# Fitting a nanobody to an HTH gntR-type domain

How can one binder cover greasy side chains while satisfying the charges beside them? The target, an HTH gntR-type domain-containing protein, poses this problem with a loop rich in methionine and proline next to helices bearing acidic and polar groups. Every structure and binding outcome here is a computer prediction, not a measurement.

Target sequence: MSSAGQPGRSAMPIPMSSRQIADDLTARIRSSEYPPGSKLPSLRELADLYSVSVSTIQRALELTRDRGLTVGRAGAGVYVAEA

Starting nanobody: QVQLQESGGGLVQAGGSLRLSCAASGHTSDIFIMGWFRQAPGKEREFVGAITISSGSTSYADSVKDRFTISRDNAKNTVYLEMNNLKPEDTAVYYCAAHVVYRSPGGGFEVQYYWGQGTQVTVSS

Numbering is sequential along each chain, not by an antibody scheme. Substitutions are always in the nanobody, and each variant is built on and compared with the best design so far, initially the starting sequence.

## 1. p.Gly35Tyr/p.Ala50Leu

Gly35 in CDR1 and Ala50 in CDR2 both graze target Ile14. Might these substitutions weaken binding?

Prediction: Yes, binding is weaker.

Tyr35 packs against target Pro13 and Ile14 and hydrogen-bonds to the latter's backbone, while Leu50 makes little contact. Nanobody Ile33 and Phe47 lose their packing on that loop, suggesting that the added bulk displaces it.

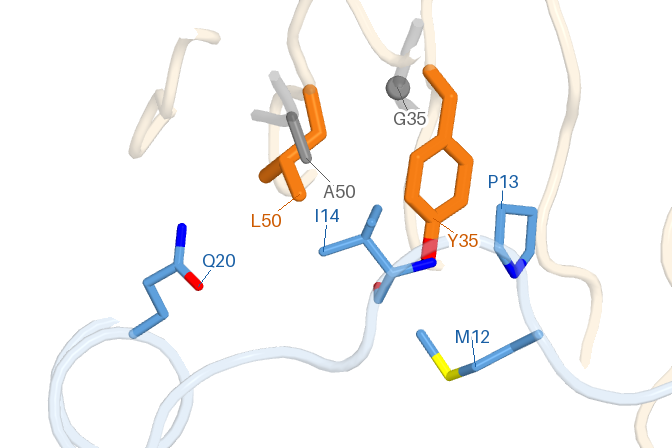
Close-up of p.Gly35Tyr/p.Ala50Leu with target Pro13, Ile14 and Gln20, showing old side chains in gray, new ones in orange and target residues in blue. The close-ups each come from a single predicted structure, whose polar contacts are dashed; some don't hold up in repeat predictions, and the text doesn't count them.

## 2. p.Phe32Tyr/p.Tyr113Asn

Phe32 in CDR1 rests on target Tyr50. Tyr113 in CDR3 covers target Ser10, Ala11 and Pro13 and hydrogen-bonds to Ser51. Is this change neutral?

Prediction: No, it is detrimental.

No reliable pose emerges. Both substitutions add polarity at packing positions, but neither can be singled out.

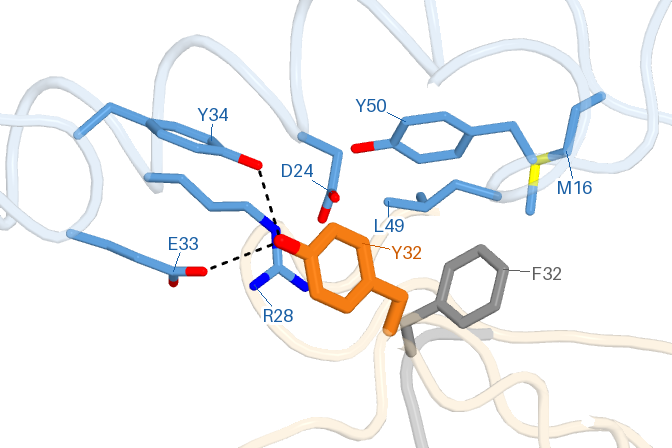
p.Phe32Tyr with target Met16, Asp24 and Tyr50.

## 3. p.Ser59Arg/p.His99Arg/p.Val111Thr

Ser59 in CDR2 hydrogen-bonds to target Gln20. In CDR3, His99 packs against target Pro13 and Ile14, and Val111 against Leu49. Good or bad for binding?

Prediction: Bad.

Arg99 hydrogen-bonds to target Ser51 and the Tyr50 backbone. However, Arg59 trades its hydrogen bond for packing on Pro15 and Gln20, and Thr111 only brushes Asp48. Those losses may outweigh the gains.

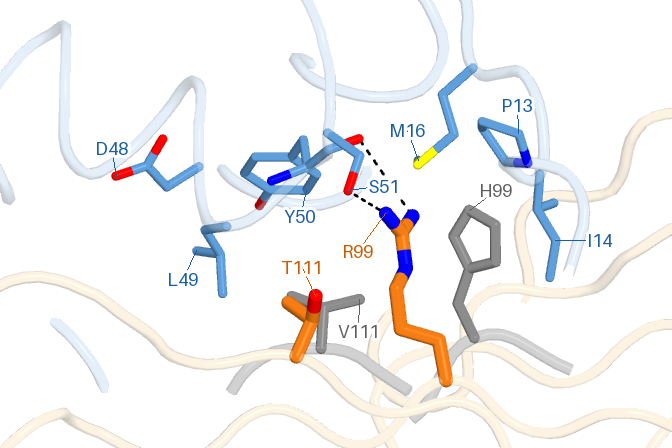
p.His99Arg and p.Val111Thr with target Asp48, Leu49, Tyr50 and Ser51.

## 4. p.Tyr113Val/p.Tyr114Pro

Tyr113 spans the target's loop and Ser51, whereas its neighbor Tyr114 has no lasting contact. Is this variant a worse binder?

Prediction: No, it binds about the same, and is set aside.

Val113 retains only target Ala11, and Pro114 stays uninvolved. The pose shifts and nanobody Thr52 gains a hydrogen bond to target Asp24, perhaps compensating.

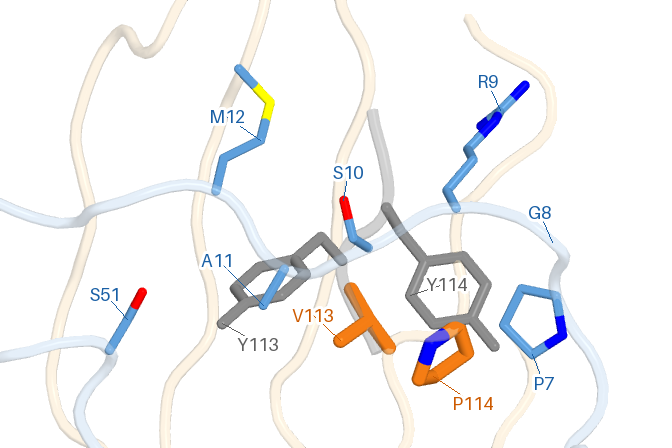
p.Tyr113Val/p.Tyr114Pro with target Ser10, Ala11 and Ser51.

## 5. p.Ala50Leu/p.Ala97Leu/p.Arg103Met

Ala50 and CDR3's Ala97 lightly touch target Ile14, and Arg103 grazes target Tyr34. Could this trio make a weaker binder?

Prediction: Yes, a far weaker one.

The complex cannot be placed with confidence. Two leucines may crowd Ile14, and both variants containing Leu50 fare poorly.

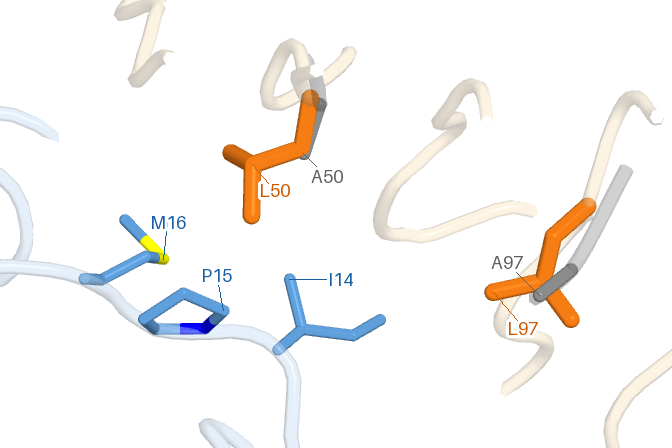
p.Ala50Leu and p.Ala97Leu with target Ile14, Pro15 and Met16.

## 6. p.Ala97Val/p.His99Ile

Ala97 skims target Ile14, while His99 packs against it and Pro13. Does this pair leave binding unchanged?

Prediction: No, it is harmful.

The pose is uncertain. Branched side chains may fit badly here, even against a hydrophobic partner.

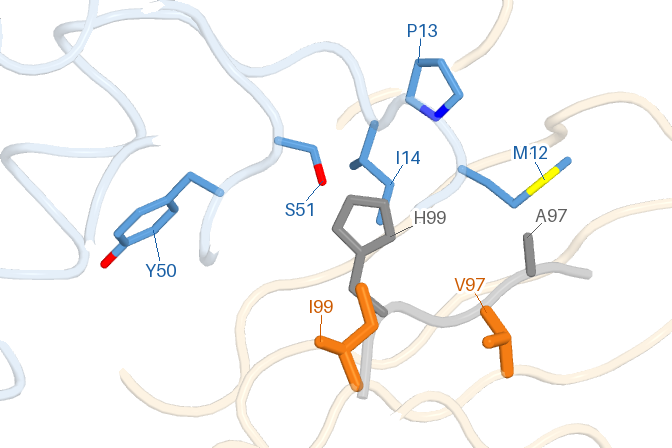
p.Ala97Val/p.His99Ile with target Pro13, Ile14 and Tyr50.

## 7. p.Thr52Val/p.Tyr113Thr

Thr52 in CDR2 lies against target Met16, and Tyr113 against target Ser10, Ala11, Pro13 and Ser51. Helpful or harmful for binding?

Prediction: Harmful.

In a shifted pose, Val52 packs on target Gln20, while Thr113 touches Pro13 and hydrogen-bonds to the Ala11 backbone. Since a small residue at 113 is tolerated in variant 4, suspicion falls tentatively on Val52.

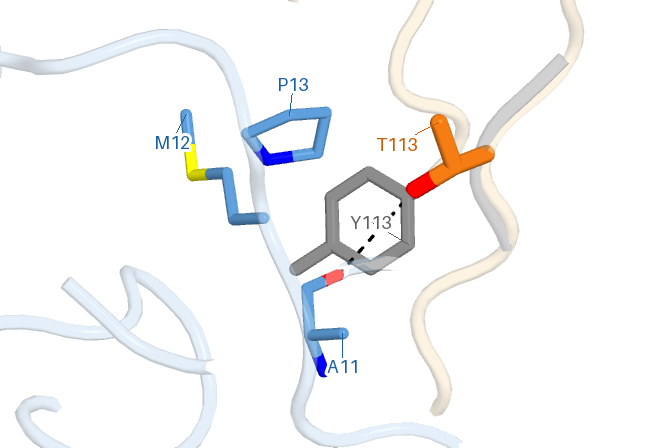
p.Tyr113Thr with target Ala11, Met12 and Pro13, the old binder overlaid on the new pose.

## 8. p.Thr58Val/p.Tyr114Arg

Thr58 in CDR2 just reaches target Gln20, and Tyr114 has no steady partner. Does binding fall below that of the best design so far?

Prediction: No, it is similar, and the pair is not kept.

Val58 hydrogen-bonds to Gln20 through its backbone, and Arg114 finds no partner. Neither side chain seems important to the interface.

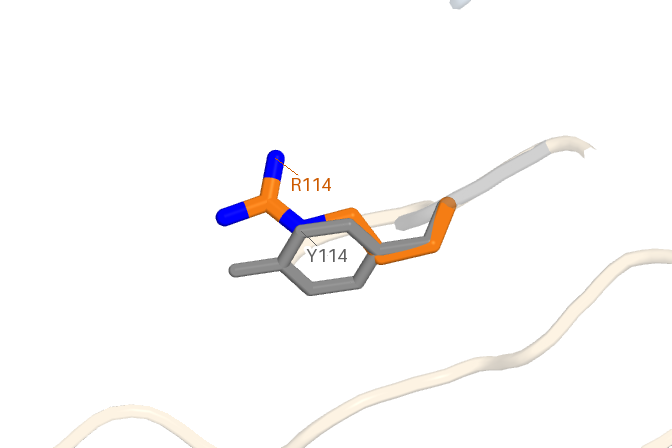
p.Tyr114Arg, with the old binder overlaid on the new pose and no target residue near enough to draw.

## 9. p.Phe32Ile/p.Ser54Val/p.Tyr113Trp

Phe32 packs on target Tyr50, CDR2's Ser54 grazes target Asp24, Ala27 and Arg28, and Tyr113 covers the target's loop. Might this variant bind more weakly?

Prediction: Not weaker, just equivalent, so the starting design stays.

Ile32 keeps Tyr50, Val54 packs on Ala27, and Trp113 spreads along the loop from Gly8 to Ile14. That stretch may be too flexible to reward extra contact.

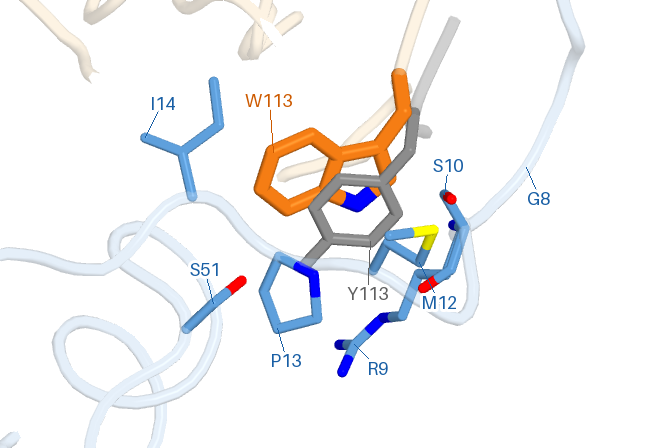
p.Tyr113Trp with target Gly8, Arg9, Ser10, Pro13 and Ile14.

## 10. p.Ser59Arg/p.Arg103Ser

Ser59 hydrogen-bonds to target Gln20, and Arg103 brushes target Tyr34. Is the exchange neutral for binding?

Prediction: No, it is unfavorable.

No dependable pose is found. Both variants with Arg59 lose ground, hinting that the small serine suits Gln20 better.

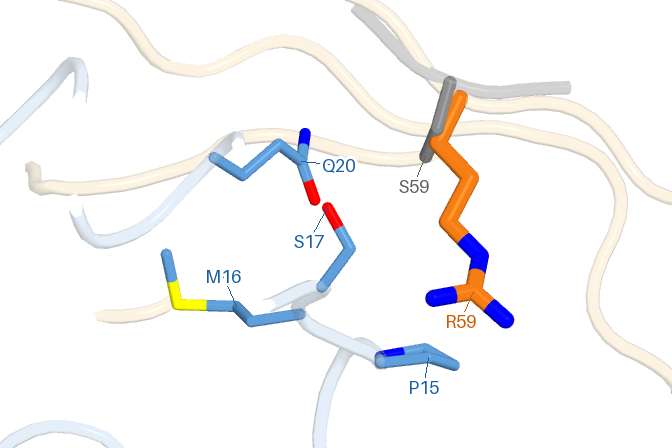
p.Ser59Arg with target Pro15, Met16 and Gln20.

## 11. p.Ser54Arg/p.Val111Lys

Ser54 sits at the edge of target Asp24, Ala27 and Arg28, while Val111 packs on target Leu49. Good or bad for binding?

Prediction: Good. This becomes the best design so far.

The pose shifts. Arg54 forms salt bridges with target Asp24 and Glu33, despite the like charge of nearby Arg28. Lys111 keeps Leu49, forms a salt bridge with Asp48, and hydrogen-bonds to Ser51 and the Asp48 backbone. Long, positive side chains reaching acidic patches plausibly explain the gain, though their shares are unknown.

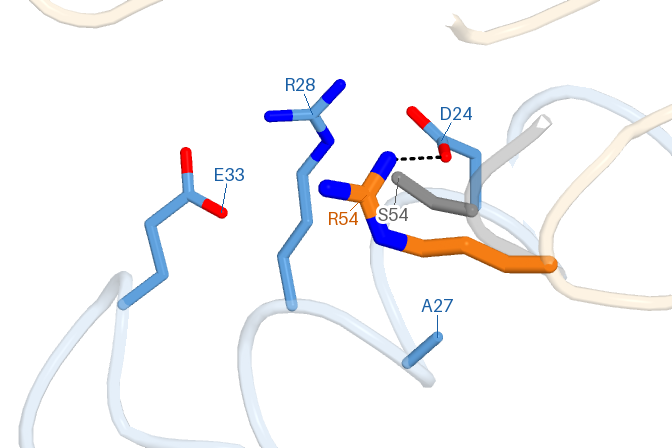
p.Ser54Arg with target Asp24, Ala27, Arg28 and Glu33.

## 12. p.Arg103Lys/p.Phe109Trp

Arg103 now hydrogen-bonds to the backbone of target Glu33, and CDR3's Phe109 packs on target Tyr34, Pro41 and Leu49. Is this variant a worse binder?

Prediction: No, it binds better, and both substitutions carry forward.

Lys103 has no stable contact, while Trp109 keeps the phenylalanine's partners and adds Glu33. The broader ring may help, but it is not tested alone.

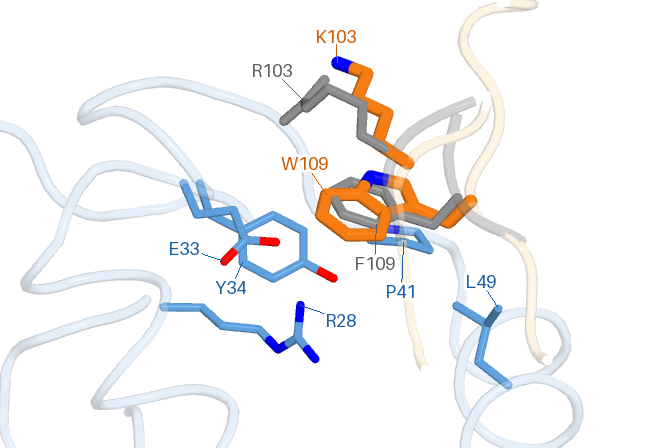
p.Arg103Lys/p.Phe109Trp with target Glu33, Tyr34, Pro41 and Leu49.

## 13. p.Phe32Leu/p.Ser55Ala/p.His99Arg

Phe32 now touches target Met16, Gln20, Ile21, Asp24 and Tyr50, and CDR2's Ser55 grazes target Asp23. His99 packs on target Tyr50 and hydrogen-bonds to the Leu49 backbone. Would these substitutions weaken binding?

Prediction: Not weaker but stronger, and all three are kept.

Leu32 retains Met16 and Tyr50, and Ala55 packs on Asp23. Arg99 hydrogen-bonds to the backbones of Ile14 and Tyr50, linking loop and helix. Nanobody Ser57 gains a hydrogen bond to Asp23, although Arg54 loses Glu33. Arg99 also appears in the weaker variant 3, so any benefit probably depends on its surroundings.

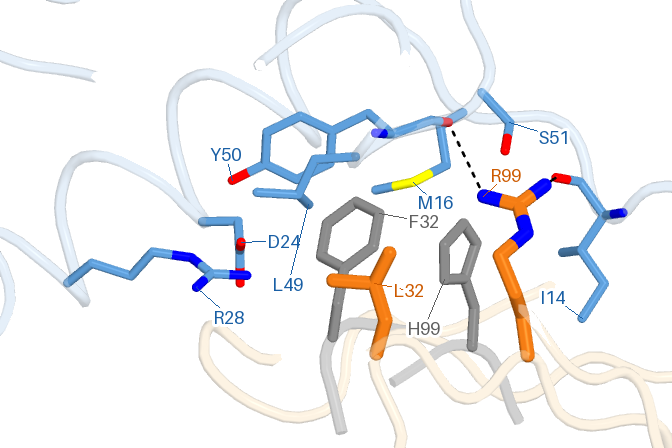
p.Phe32Leu and p.His99Arg with target Ile14, Met16 and Tyr50.

## 14. p.Leu32Gln/p.Ser59Leu/p.Arg99Ile

Leu32 packs on target Met16 and Tyr50, Ser59 hydrogen-bonds to target Gln20, and Arg99 links two target backbone sites. Is this a neutral change?

Prediction: No, it is severely detrimental.

The model settles on no pose. A hydrophobic contact turns polar and two hydrogen-bonding side chains turn greasy, so each could contribute.

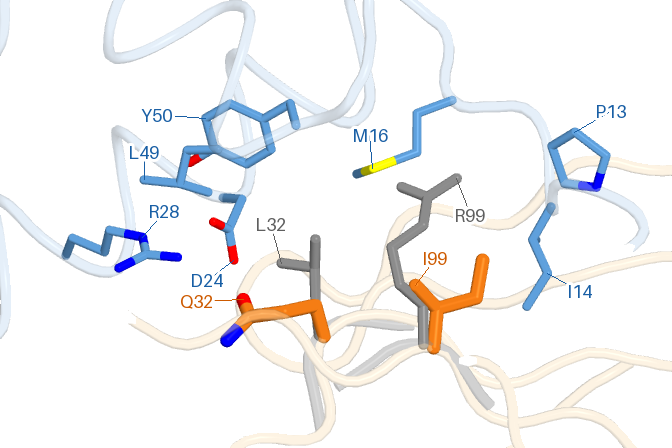
p.Leu32Gln and p.Arg99Ile with target Ile14, Met16 and Tyr50, the variant overlaid on the earlier pose.

## 15. p.Arg54Ser/p.Ala55Ser/p.Trp109Phe

Arg54 pairs with target Asp24, Ala55 packs on target Asp23, and Trp109 now lies against target Asp48 and Leu49. Favorable or unfavorable for binding?

Prediction: Very unfavorable.

The pose moves. Ser54 offers Asp24 only a hydrogen bond, Ser55 still touches Asp23, and Phe109 keeps just Leu49. The lost salt bridge is a likely cause, along with Arg99 releasing target Ile14.

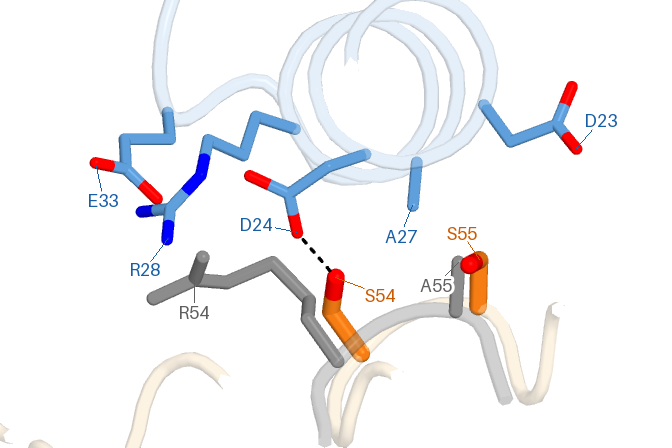
p.Arg54Ser and p.Ala55Ser with target Asp23, Asp24 and Arg28.

## 16. p.Ser57Arg/p.Ser59Tyr/p.Tyr113Trp

Ser57 in CDR2 hydrogen-bonds to target Asp23 and, through its backbone, to Gln20. Ser59 also bonds to Gln20, and Tyr113 touches target Ala11. Does this variant bind worse?

Prediction: Yes, much worse.

There is no trustworthy pose. Trp113 is tolerated in variant 9, so crowding at the two serine positions seems the likelier cause.

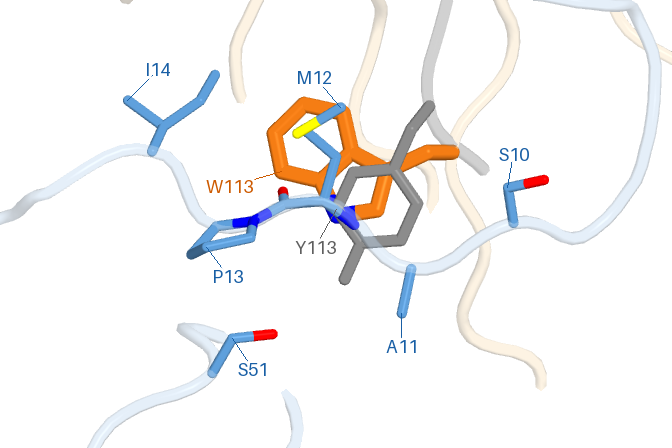
p.Tyr113Trp with target Ala11, Pro13 and Ile14.

## 17. p.Ser57Glu/p.Tyr114Trp

Ser57 nestles against target Gln20 and Asp23, while Tyr114 remains unengaged. Might this pair reduce binding?

Prediction: Yes, sharply.

The pose is unresolved. Position 114 accepts other residues, which points toward Glu57, a longer side chain bringing negative charge near Asp23.

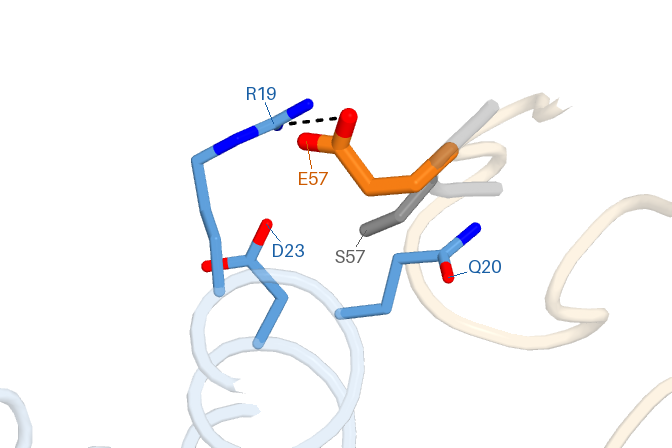
p.Ser57Glu with target Arg19, Gln20 and Asp23.

## 18. p.Trp109Phe/p.Tyr113Asp

Trp109 packs on target Asp48 and Leu49, and Tyr113 on target Ala11. Is this pair neutral for binding?

Prediction: Yes, roughly neutral, and it is not adopted.

Phe109 packs on target Glu45 and Leu49, while Asp113 only skims Pro13. Nanobody Arg99 trades its backbone partners for target Ser51. Neither tryptophan at 109 nor those particular bonds seem essential, which strengthens the case against the CDR2 substitutions in variant 15.

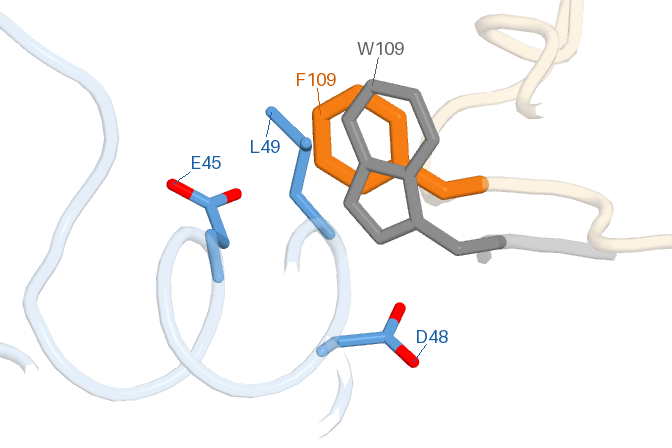
p.Trp109Phe with target Glu45, Asp48 and Leu49.

## 19. p.Ser57Gln/p.Tyr114Gly

Ser57 hydrogen-bonds to target Gln20 and Asp23, and Tyr114 holds no steady contact. Good or bad for binding?

Prediction: Very bad.

Gln57 still bonds to Asp23 but loses the backbone bond to Gln20. Nanobody Ser59 also releases Gln20, and Ala55 leaves Asp23. All three larger residues at 57 accompany steep predicted losses, suggesting that size matters, although Gly114 could also loosen CDR3.

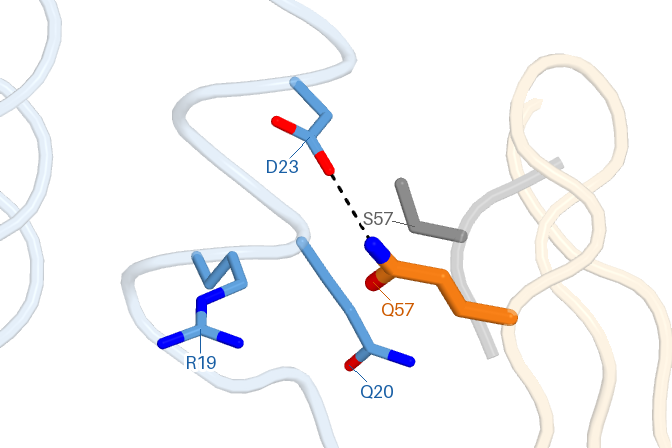
p.Ser57Gln with target Arg19, Gln20 and Asp23.

## What this target asks of a binder

The best design overall is variant 13, which has a confidently modelled interface and is predicted to bind far better than the start. It carries p.Phe32Leu/p.Ser54Arg/p.Ser55Ala/p.His99Arg/p.Arg103Lys/p.Phe109Trp/p.Val111Lys.

Final nanobody: QVQLQESGGGLVQAGGSLRLSCAASGHTSDILIMGWFRQAPGKEREFVGAITIRAGSTSYADSVKDRFTISRDNAKNTVYLEMNNLKPEDTAVYYCAARVVYKSPGGGWEKQYYWGQGTQVTVSS

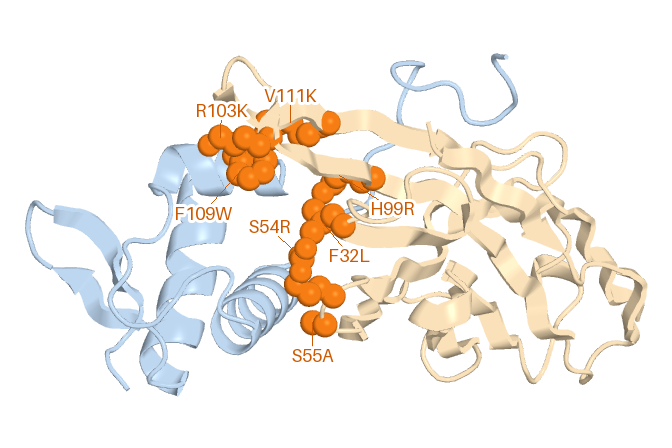
The final complex, with the target pale blue, the binder pale orange and side chains that differ from the start as orange spheres.

The predictions favor a hydrophobic center flanked by positive charges. Nanobody Leu32, Ile33, Phe37, Phe47 and Trp115 cover the target's loop from Met12 to Met16 and its Tyr50, while Val101 and an aromatic ring at 109 cover target Leu49. Arg54 and Lys111 pair with target Asp24 and Asp48, and Arg99 supplies hydrogen bonds between loop and helix. Small serines at 57 and 59 suit target Gln20 and Asp23. Nanobody positions 113 and 114 appear more forgiving.

Because substitutions come in groups, these preferences remain inferences. The predictions argue against bulk at nanobody positions 35, 50 and 97 beside target Ile14, polar residues at 32, isoleucine at 99, giving up the positive charge at 54, and larger side chains at 57 or 59.